A proline stood on a loop just past the end of a helix, its ring offering a small nonpolar surface to a binder. It belonged to the target, an Asp23/Gls24 family envelope stress response protein from Streptomyces.

Target sequence: MRGLVGELADVAAGVPGVARLTAVLGSRPVRVEDHDDPPGRHIEVHLAVGPGHHPLQVARAVREAVAEAATTDTPRPVTVAVLITETAARRRTSPVTVMSAPQ

The starting binder was a nanobody: QVQLVESGGRLVQTGGSLRLSCAASGDTSSIKSMGWFRQAPGKEREFVAAILWDEDFTYYADSVAGRFTISRDNAKNTVALQMNSLKPEDTAIYYCAASPHRFRFRGDNYWGQGTQVTVSS

Co-folded model of the target and the binder:
């Protein structure tokens, strides 16, 4: 049985322009943190963007895909942060964060 | 259970314009995003553009950004790709795709049979 983290990783990887999921400083590429005060589910996704794709557009598309998948089994508002750790145009990591508002 | 039929592909000259259309039929209530991919001879299929079915949220590959516009007509269950400033590099078979997920085009999405676009010098 695949857990939520594994499912969300597969979802993110299925978005055009995602080259791979990435780990930063020993962190897993996908992290889920649920809270009850205030209620919320926060997801972080770390990924590399492939050549020929605009990093911000990929991040926005991944946010939509992951937020949809993460909402199906919780009443908590879902937010997703997508951190882009590498792009084809860069040799160094430059994080790009895309956040959603709670629904 | 979703059928996709592309139309509009033809020969055009460099700098020209062309509009592709994709009609969806069958159980279309499950569609959450649609998109266009293309495959040139000897190359892998590559992403071109996508749109959410319930919002005007679009996503373009860098090579077509600013030249191509994806749009949808929910009443007709169609998605269109307006292609301007065409280049020989745009020559490919263009495939329509429909996904039951927002922007996820791997796994259980549907594909059309493709329409040929040829851009001559």
């Amino acid at each position: 049985m695949r857990g939520l983290v594994g499912e969300l990783a597969d979802v993110a990887a299925g978005v055009p322009g995602v080259a791979r999921l990435t780990a930063v400083l020993g962190s897993r590429p996908v992290r889920v943190e649920d809270h009850d005060d205030p209620p919320g589910r926060h997801i972080e996704v770390h990924l590399a963007v492939g050549p020929g794709h605009h990093p911000l557009q990929v991040a926005r598309a991944v946010r939509e895909a992951v937020a949809e998948a993460a909402t199906t089994d919780t009443p908590r508002p879902v937010t997703v942060a997508v951190l882009i750790t590498e792009t084809a145009a860069r040799r160094r990591t430059s994080p790009v964060t895309v956040m959603s508002a709670p629904q | 259970q979703v059928q996709l039929v592309e139309s509009g592909g033809r020969l055009v000259q460099t700098g020209g314009s062309l509009r592709l259309s994709c009609a969806a039929s069958g159980d279309t209530s499950s569609i959450k995003s649609m998109g266009w991919f293309r495959q040139a001879p000897g190359k892998e299929r590559e992403f071109v553009a996508a749109i959410l079915w319930d919002e005007d949220f679009t996503y373009y590959a860098d090579s077509v950004a600013g030249r191509f516009t994806i749009s949808r007509d929910n009443a007709k269950n169609t998605v269109a790709l307006q292609m301007n400033s065409l280049k020989p590099e745009d020559t490919a078979i263009y495939y329509c795709a429909a996904s039951p997920h927002r922007f996820r085009f791997r796994g259980d999405n549907y594909w059309g049979q493709g329409t040929q676009v040829t851009v001559s010098s």

All structures and binding outcomes here came from computation, not measurement. Residues are numbered sequentially along each chain, not by an antibody scheme.

The proline was the target's Pro16, following the helix that carried Val11, Ala13 and Gly14. The site also took in a loop from Gly52 to His54 and a second helix bearing Gln57, Ala61 and the acidic Glu64 and Glu68. Each step mutated the reference, meaning the best design up to that point, and was compared with it.

The first step put leucine in place of Phe103 and tyrosine in place of Phe105, both in the binder's CDR3. Phe103 had rested on the target's Ala61 and Glu64, while Phe105 lay against Pro16 and made a backbone hydrogen bond with Gly14. The variant ranked worse. Leucine kept the same partners and tyrosine still touched Pro16, but the bond to Gly14 was gone, perhaps because the added hydroxyl shifted the loop.

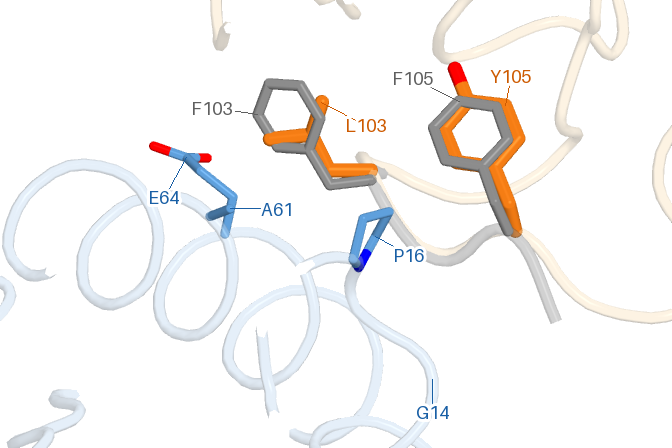
Leucine at binder position 103 and tyrosine at 105 near the target's Gly14, Pro16, Ala61 and Glu64, with old side chains gray, new ones orange and target residues blue. These views use one predicted model apiece and draw its polar contacts as dashes; some don't hold up in repeat predictions, and the text doesn't count them.

Leucine in place of Phe103 was next paired with phenylalanine in place of Tyr59. This CDR2 tyrosine had hydrogen-bonded to the backbone of the target's Pro16 and packed against Pro16, His53, Gln57, Val58 and Ala61. The result was a poorer predicted binder. Phenylalanine kept most of the packing but lost His53 and, having no hydroxyl, the hydrogen bond. That was a plausible cost, although the leucine may have contributed.

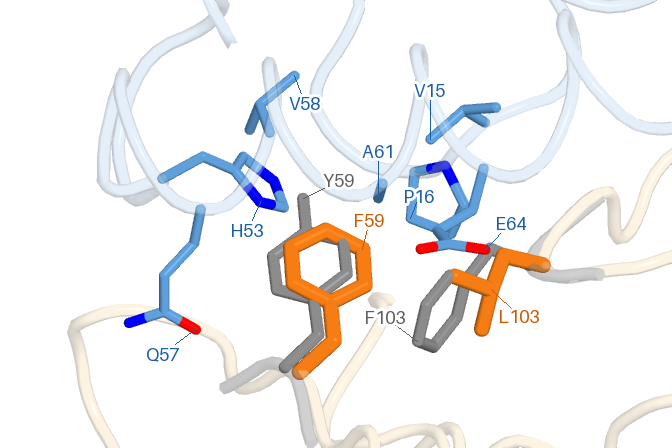
Phenylalanine at binder position 59 and leucine at 103, with the target's Pro16, His53, Gln57, Val58, Ala61 and Glu64.

Another CDR2 step introduced tryptophan in place of Phe57 and proline in place of Thr58. The phenylalanine had leaned on the target's Arg60 and Glu64, whereas the threonine only grazed Gln57. This design underperformed in silico. Tryptophan kept Arg60 but lost Glu64, and proline remained at the margin. The larger ring may have fitted badly, or proline may have strained the binder's backbone.

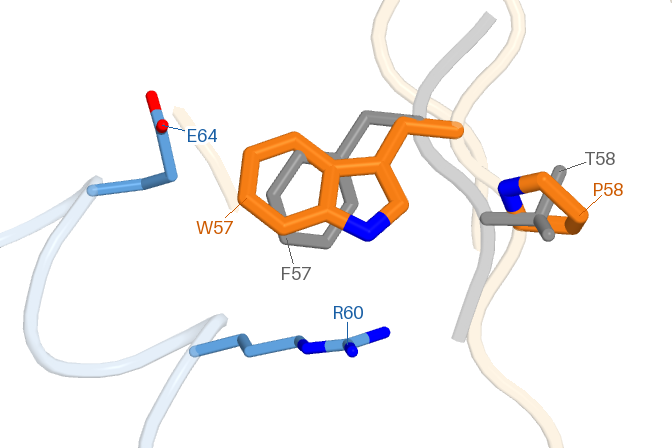
Tryptophan at binder position 57 and proline at 58, beside the target's Arg60 and Glu64.

Tryptophan in place of Leu52 then accompanied leucine in place of Phe57. Both original side chains had touched the target's Glu64, and Phe57 also Arg60. By the model, the variant was less likely to bind. Tryptophan still met Glu64, but the new leucine reached only Arg60, and the binder's Asp62 stopped packing on the target's His54. Redistributing nonpolar bulk apparently offered the glutamate little.

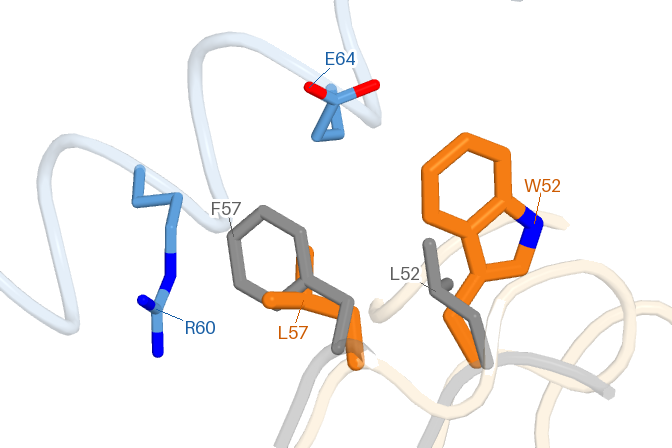
Tryptophan at binder position 52 and leucine at 57, with the target's Arg60 and Glu64.

The following step placed proline in place of Leu52, which had packed on the target's Glu64, and lysine in place of Arg104, a CDR3 residue lying over Val11 and Gly14. It ranked far worse. The complex could not be modelled with confidence, so there were no contacts to interpret. Proline may have distorted CDR2, but the lysine could not be cleared merely because it conserved the charge.

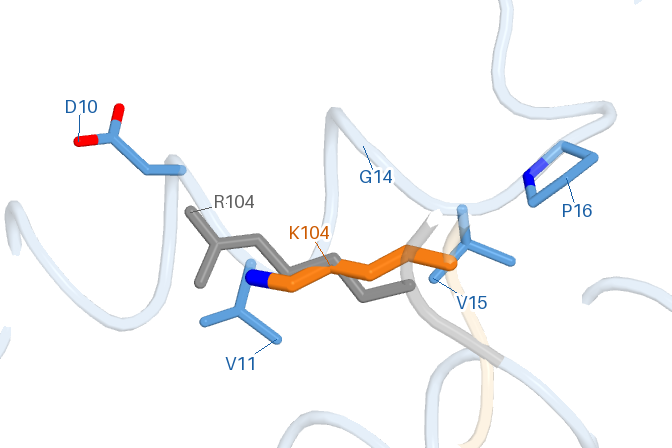
Lysine at binder position 104, with the target's Asp10, Val11, Gly14, Val15 and Pro16.

Histidine in place of Tyr59 came with tyrosine in place of Phe105, altering two rings that had packed on the target's Pro16. This was a much poorer predicted binder. Histidine kept the hydrogen bond to the Pro16 backbone, but its packing shrank to Gln57 and Val58, and Tyr105 had no stable contact at all. Both variants with Tyr105 had lost the bond to Gly14, which cast suspicion on that mutation.

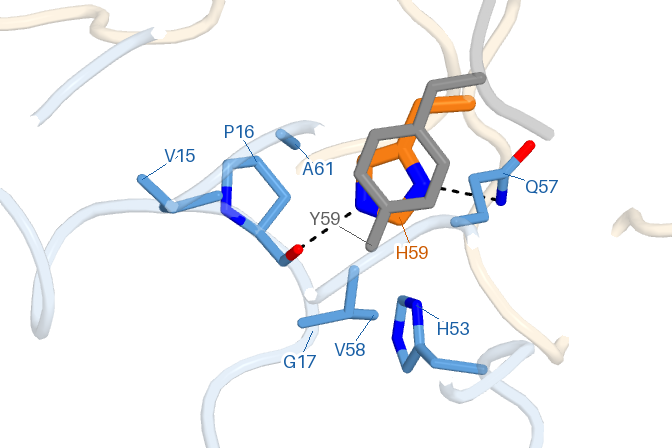
Histidine at binder position 59, among the target's Pro16, His53, Gln57, Val58 and Ala61.

Next came arginine in place of Tyr59 and methionine in place of Arg102. The tyrosine had bridged the target's Pro16 loop and second helix, while Arg102 had packed on Glu64 and Glu68, forming a salt bridge with the former and a backbone hydrogen bond to the latter. The pair underperformed badly in silico, and no reliable pose emerged. Burying a charge among largely nonpolar residues and removing one from the acidic patch could each have been responsible.

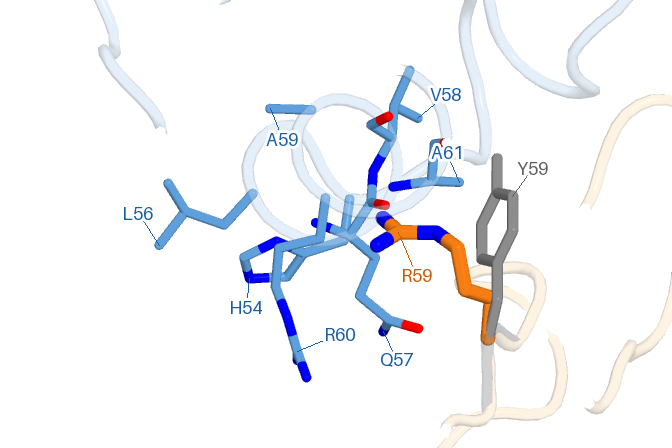
Arginine at binder position 59, overlaid on the earlier design's pose near the target's Gln57, Val58, Arg60 and Ala61.

A further step used arginine in place of Phe57, previously against the target's Arg60 and Glu64, and tyrosine in place of Phe103, previously against Ala61 and Glu64. The model judged it far less likely to bind and could not place it confidently. Arginine might have been repelled by Arg60, or the tyrosine hydroxyl might have lacked room against the helix.

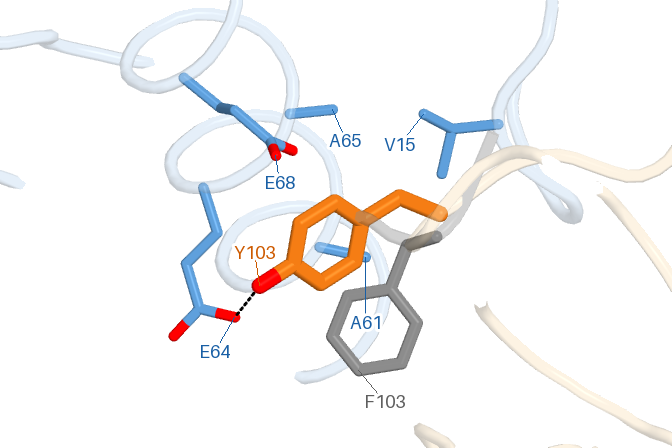
Tyrosine at binder position 103, with the target's Val15, Ala61, Glu64, Ala65 and Glu68.

Histidine in place of Phe57 was then combined with lysine in place of Arg106. Phe57 had covered the target's Arg60 and Glu64, and Arg106 had packed on Ala13 and Gly14 while hydrogen-bonding to the Ala13 backbone. The design ranked better and became the reference, carrying both mutations forward. Histidine kept both partners, whereas lysine touched only Gly14, so the contacts did not explain the gain. A compact polar ring may simply have suited its charged neighbours.

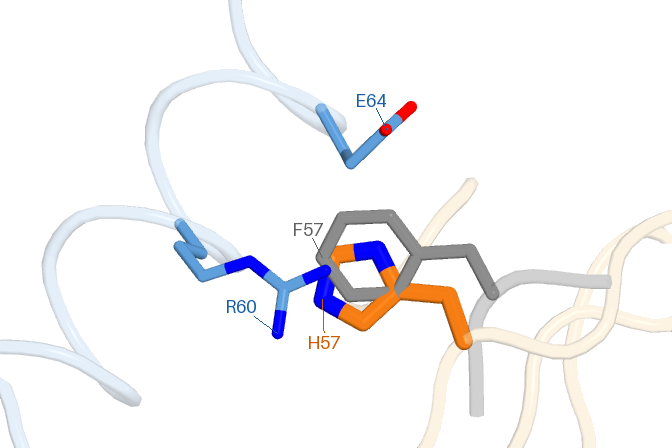
Histidine at binder position 57, next to the target's Arg60 and Glu64.

On this background, CDR3 received arginine in place of His101 and methionine in place of Arg104. The histidine had only brushed the target's Glu68, and Arg104 had rested on Val11 and Gly14. A much poorer predicted binder resulted, with no dependable pose. Adding a positive charge near Glu68 was evidently not sufficient, although the two mutations could not be separated.

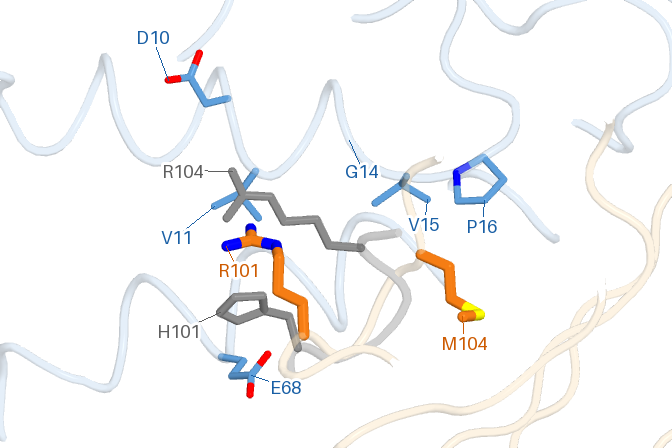
Arginine at binder position 101 and methionine at 104, overlaid on the earlier design's pose with the target's Val11, Gly14 and Glu68.

Glutamine in place of Leu52 and valine in place of Arg104 followed, changing side chains that had packed on the target's Glu64 and on Val11 and Gly14, respectively. The variant underperformed the reference in silico. Valine preserved the packing, and the binder's Gln52 and His57 both hydrogen-bonded to Glu64. However, Arg102 left Glu64 and formed its salt bridge with Glu68 instead. The new hydrogen bonds may have displaced a more valuable interaction.

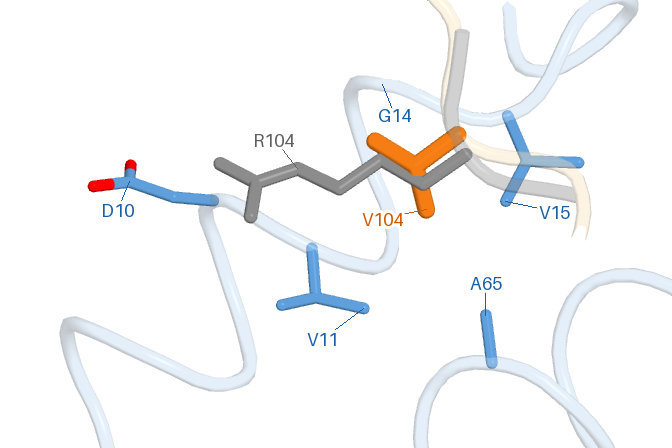
Valine at binder position 104, with the target's Asp10, Val11, Gly14, Val15 and Ala65.

The next step restored phenylalanine in place of His57, which had touched the target's Arg60 and Glu64, and put glycine in place of Arg104 over Val11 and Gly14. It ranked far worse. Phenylalanine kept the same partners, but glycine scarcely reached Gly14, and the binder's Phe103 lost Glu64. Glycine probably left the helix uncovered and loosened CDR3, though the reversion may have added to the cost.

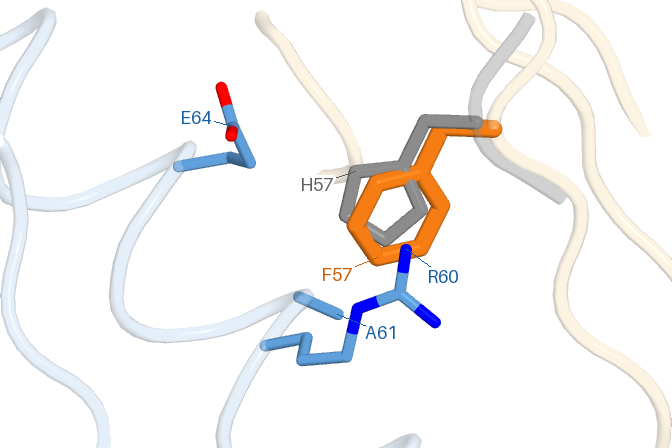
Phenylalanine at binder position 57, with the target's Arg60, Ala61 and Glu64.

Isoleucine in place of Thr28, a CDR1 residue with no lasting target contact, was tried with serine in place of Arg104, again over the target's Val11 and Gly14. This design outperformed the reference in silico and replaced it, with both mutations retained. Serine packed on Val11 and hydrogen-bonded to its backbone, while isoleucine stayed away from the target. The binder's His57 exchanged its packing for a hydrogen bond to Glu64, and Leu52 lost that glutamate. A short hydroxyl side chain reaching the helix backbone was the likelier explanation, but an indirect effect of isoleucine remained possible.

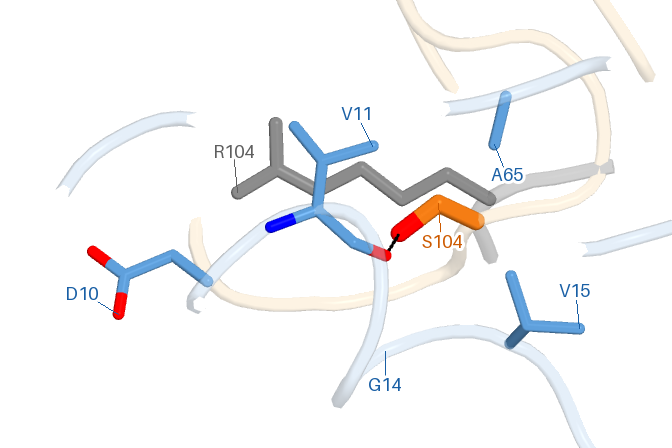
Serine at binder position 104, with the target's Asp10, Val11, Gly14, Val15 and Ala65.

Phenylalanine in place of Arg102 and proline in place of Ser104 then changed the residues that had salt-bridged to the target's Glu64 and hydrogen-bonded to Val11. By the model, binding became far less likely, and the pose was too uncertain to read. Neither new side chain could supply those polar interactions, and proline may also have bent CDR3.

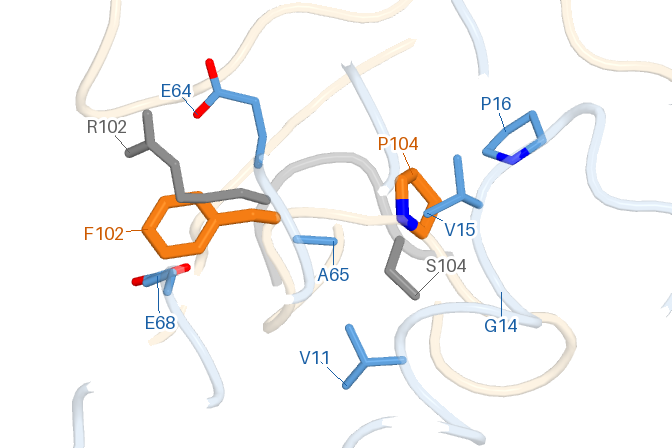
Phenylalanine at binder position 102 and proline at 104, overlaid on the earlier design's pose with the target's Val11, Gly14, Glu64 and Glu68.

Phenylalanine in place of Tyr59 returned, now with lysine in place of Ser104. The old residues had hydrogen-bonded to the target's backbone at Pro16 and Val11. The variant ranked far worse and yielded no trustworthy complex. Removing both hydroxyls was a plausible cause, and each mutation had already appeared in a design that fell behind its reference.

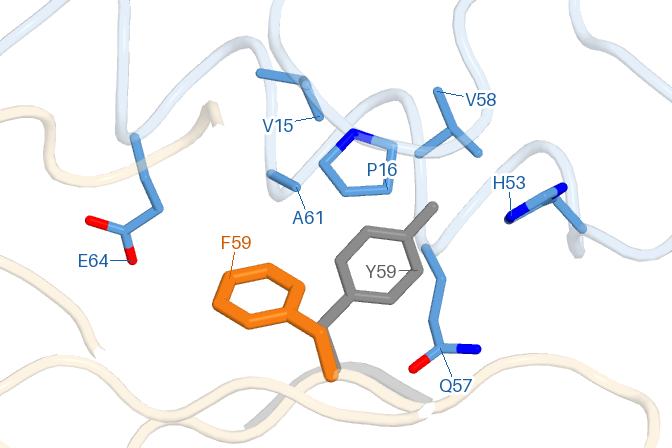
Phenylalanine at binder position 59, overlaid on the earlier design's pose among the target's Pro16, Gln57, Val58 and Ala61.

Isoleucine in place of Tyr59 was paired with glycine in place of Phe105. Both rings had packed on the target's Pro16, with Phe105 also bonded through its backbone to Gly14. This design underperformed severely in silico, again without a credible pose. Much of the cover over the proline had presumably gone, along with the tyrosine's hydrogen bond.

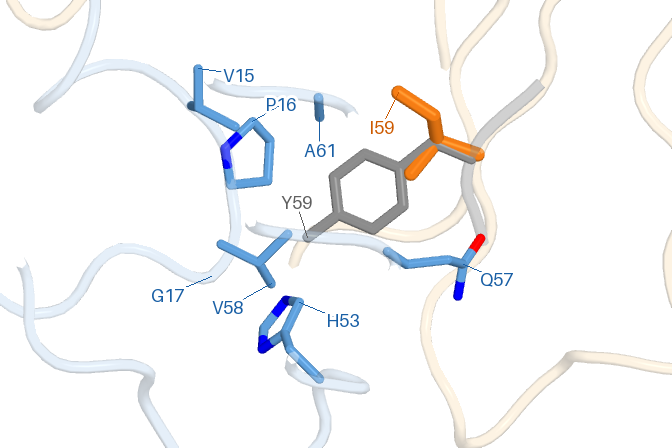
Isoleucine at binder position 59, overlaid on the earlier design's pose with the target's Pro16, Gln57, Val58 and Ala61.

Histidine in place of Tyr59 was revisited with threonine in place of Lys106. The tyrosine had hydrogen-bonded to the target's Pro16 and packed on Pro16, Gln57, Val58 and Ala61, and the lysine by now lay on Ala13 and Gly14. The variant ranked about the same, so the reference stayed. Histidine reproduced the tyrosine's contacts and added a hydrogen bond to Gln57, while threonine only skimmed Asp10 and Val11. A ring able to donate a hydrogen bond thus seemed adequate here, suggesting that histidine's earlier poor showing owed much to the accompanying Tyr105.

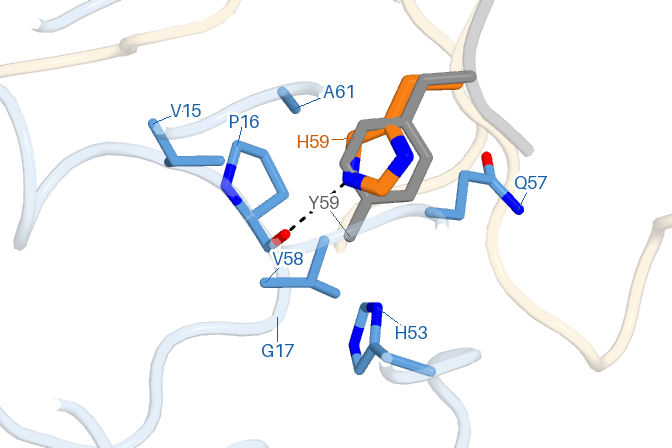
Histidine at binder position 59, with the target's Val15, Pro16, Gln57, Val58 and Ala61.

The best design overall carried isoleucine in place of Thr28, histidine in place of Phe57, serine in place of Arg104 and lysine in place of Arg106. It ranked far better than the starting nanobody, and its interface was predicted with confidence.

Final sequence: QVQLVESGGRLVQTGGSLRLSCAASGDISSIKSMGWFRQAPGKEREFVAAILWDEDHTYYADSVAGRFTISRDNAKNTVALQMNSLKPEDTAIYYCAASPHRFSFKGDNYWGQGTQVTVSS

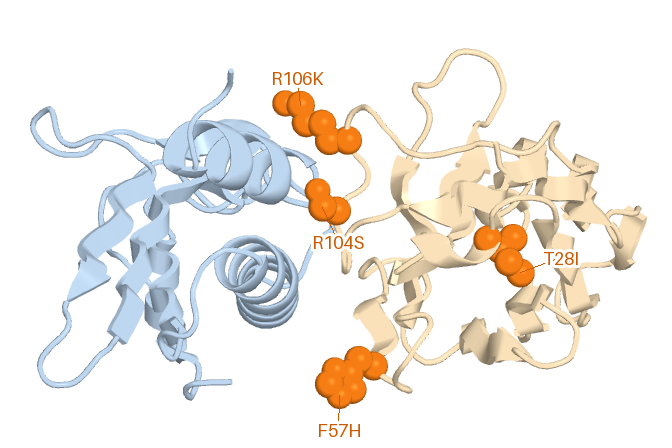
The final complex, with the target pale blue, the binder pale orange and the side chains that differ from the start as orange spheres.

The predictions favored surrounding the target's Pro16 with rings: the binder's Phe47, Phe105 and, at position 59, a tyrosine or histidine able to hydrogen-bond to the proline's backbone. On the first helix they favored serine at binder position 104 against Val11, with Phe105 bonded to Gly14, while position 106 seemed more forgiving. On the second helix they favored the binder's Phe103 over Ala61, Arg102 and His57 at Glu64, and Lys32 paired with Glu68. The binder's Tyr60 and Asp62, never varied, held the target's Gln57 and the Gly52 loop.

Because mutations came in pairs, the warnings were inferences. The predictions disfavored losing the hydrogen-bonding ring at binder position 59, the charge at 102, or the phenylalanines at 103 and 105. They also went against tryptophan, leucine or arginine at 57, the replacements tried for Leu52, and glycine, proline, valine, methionine or lysine at 104.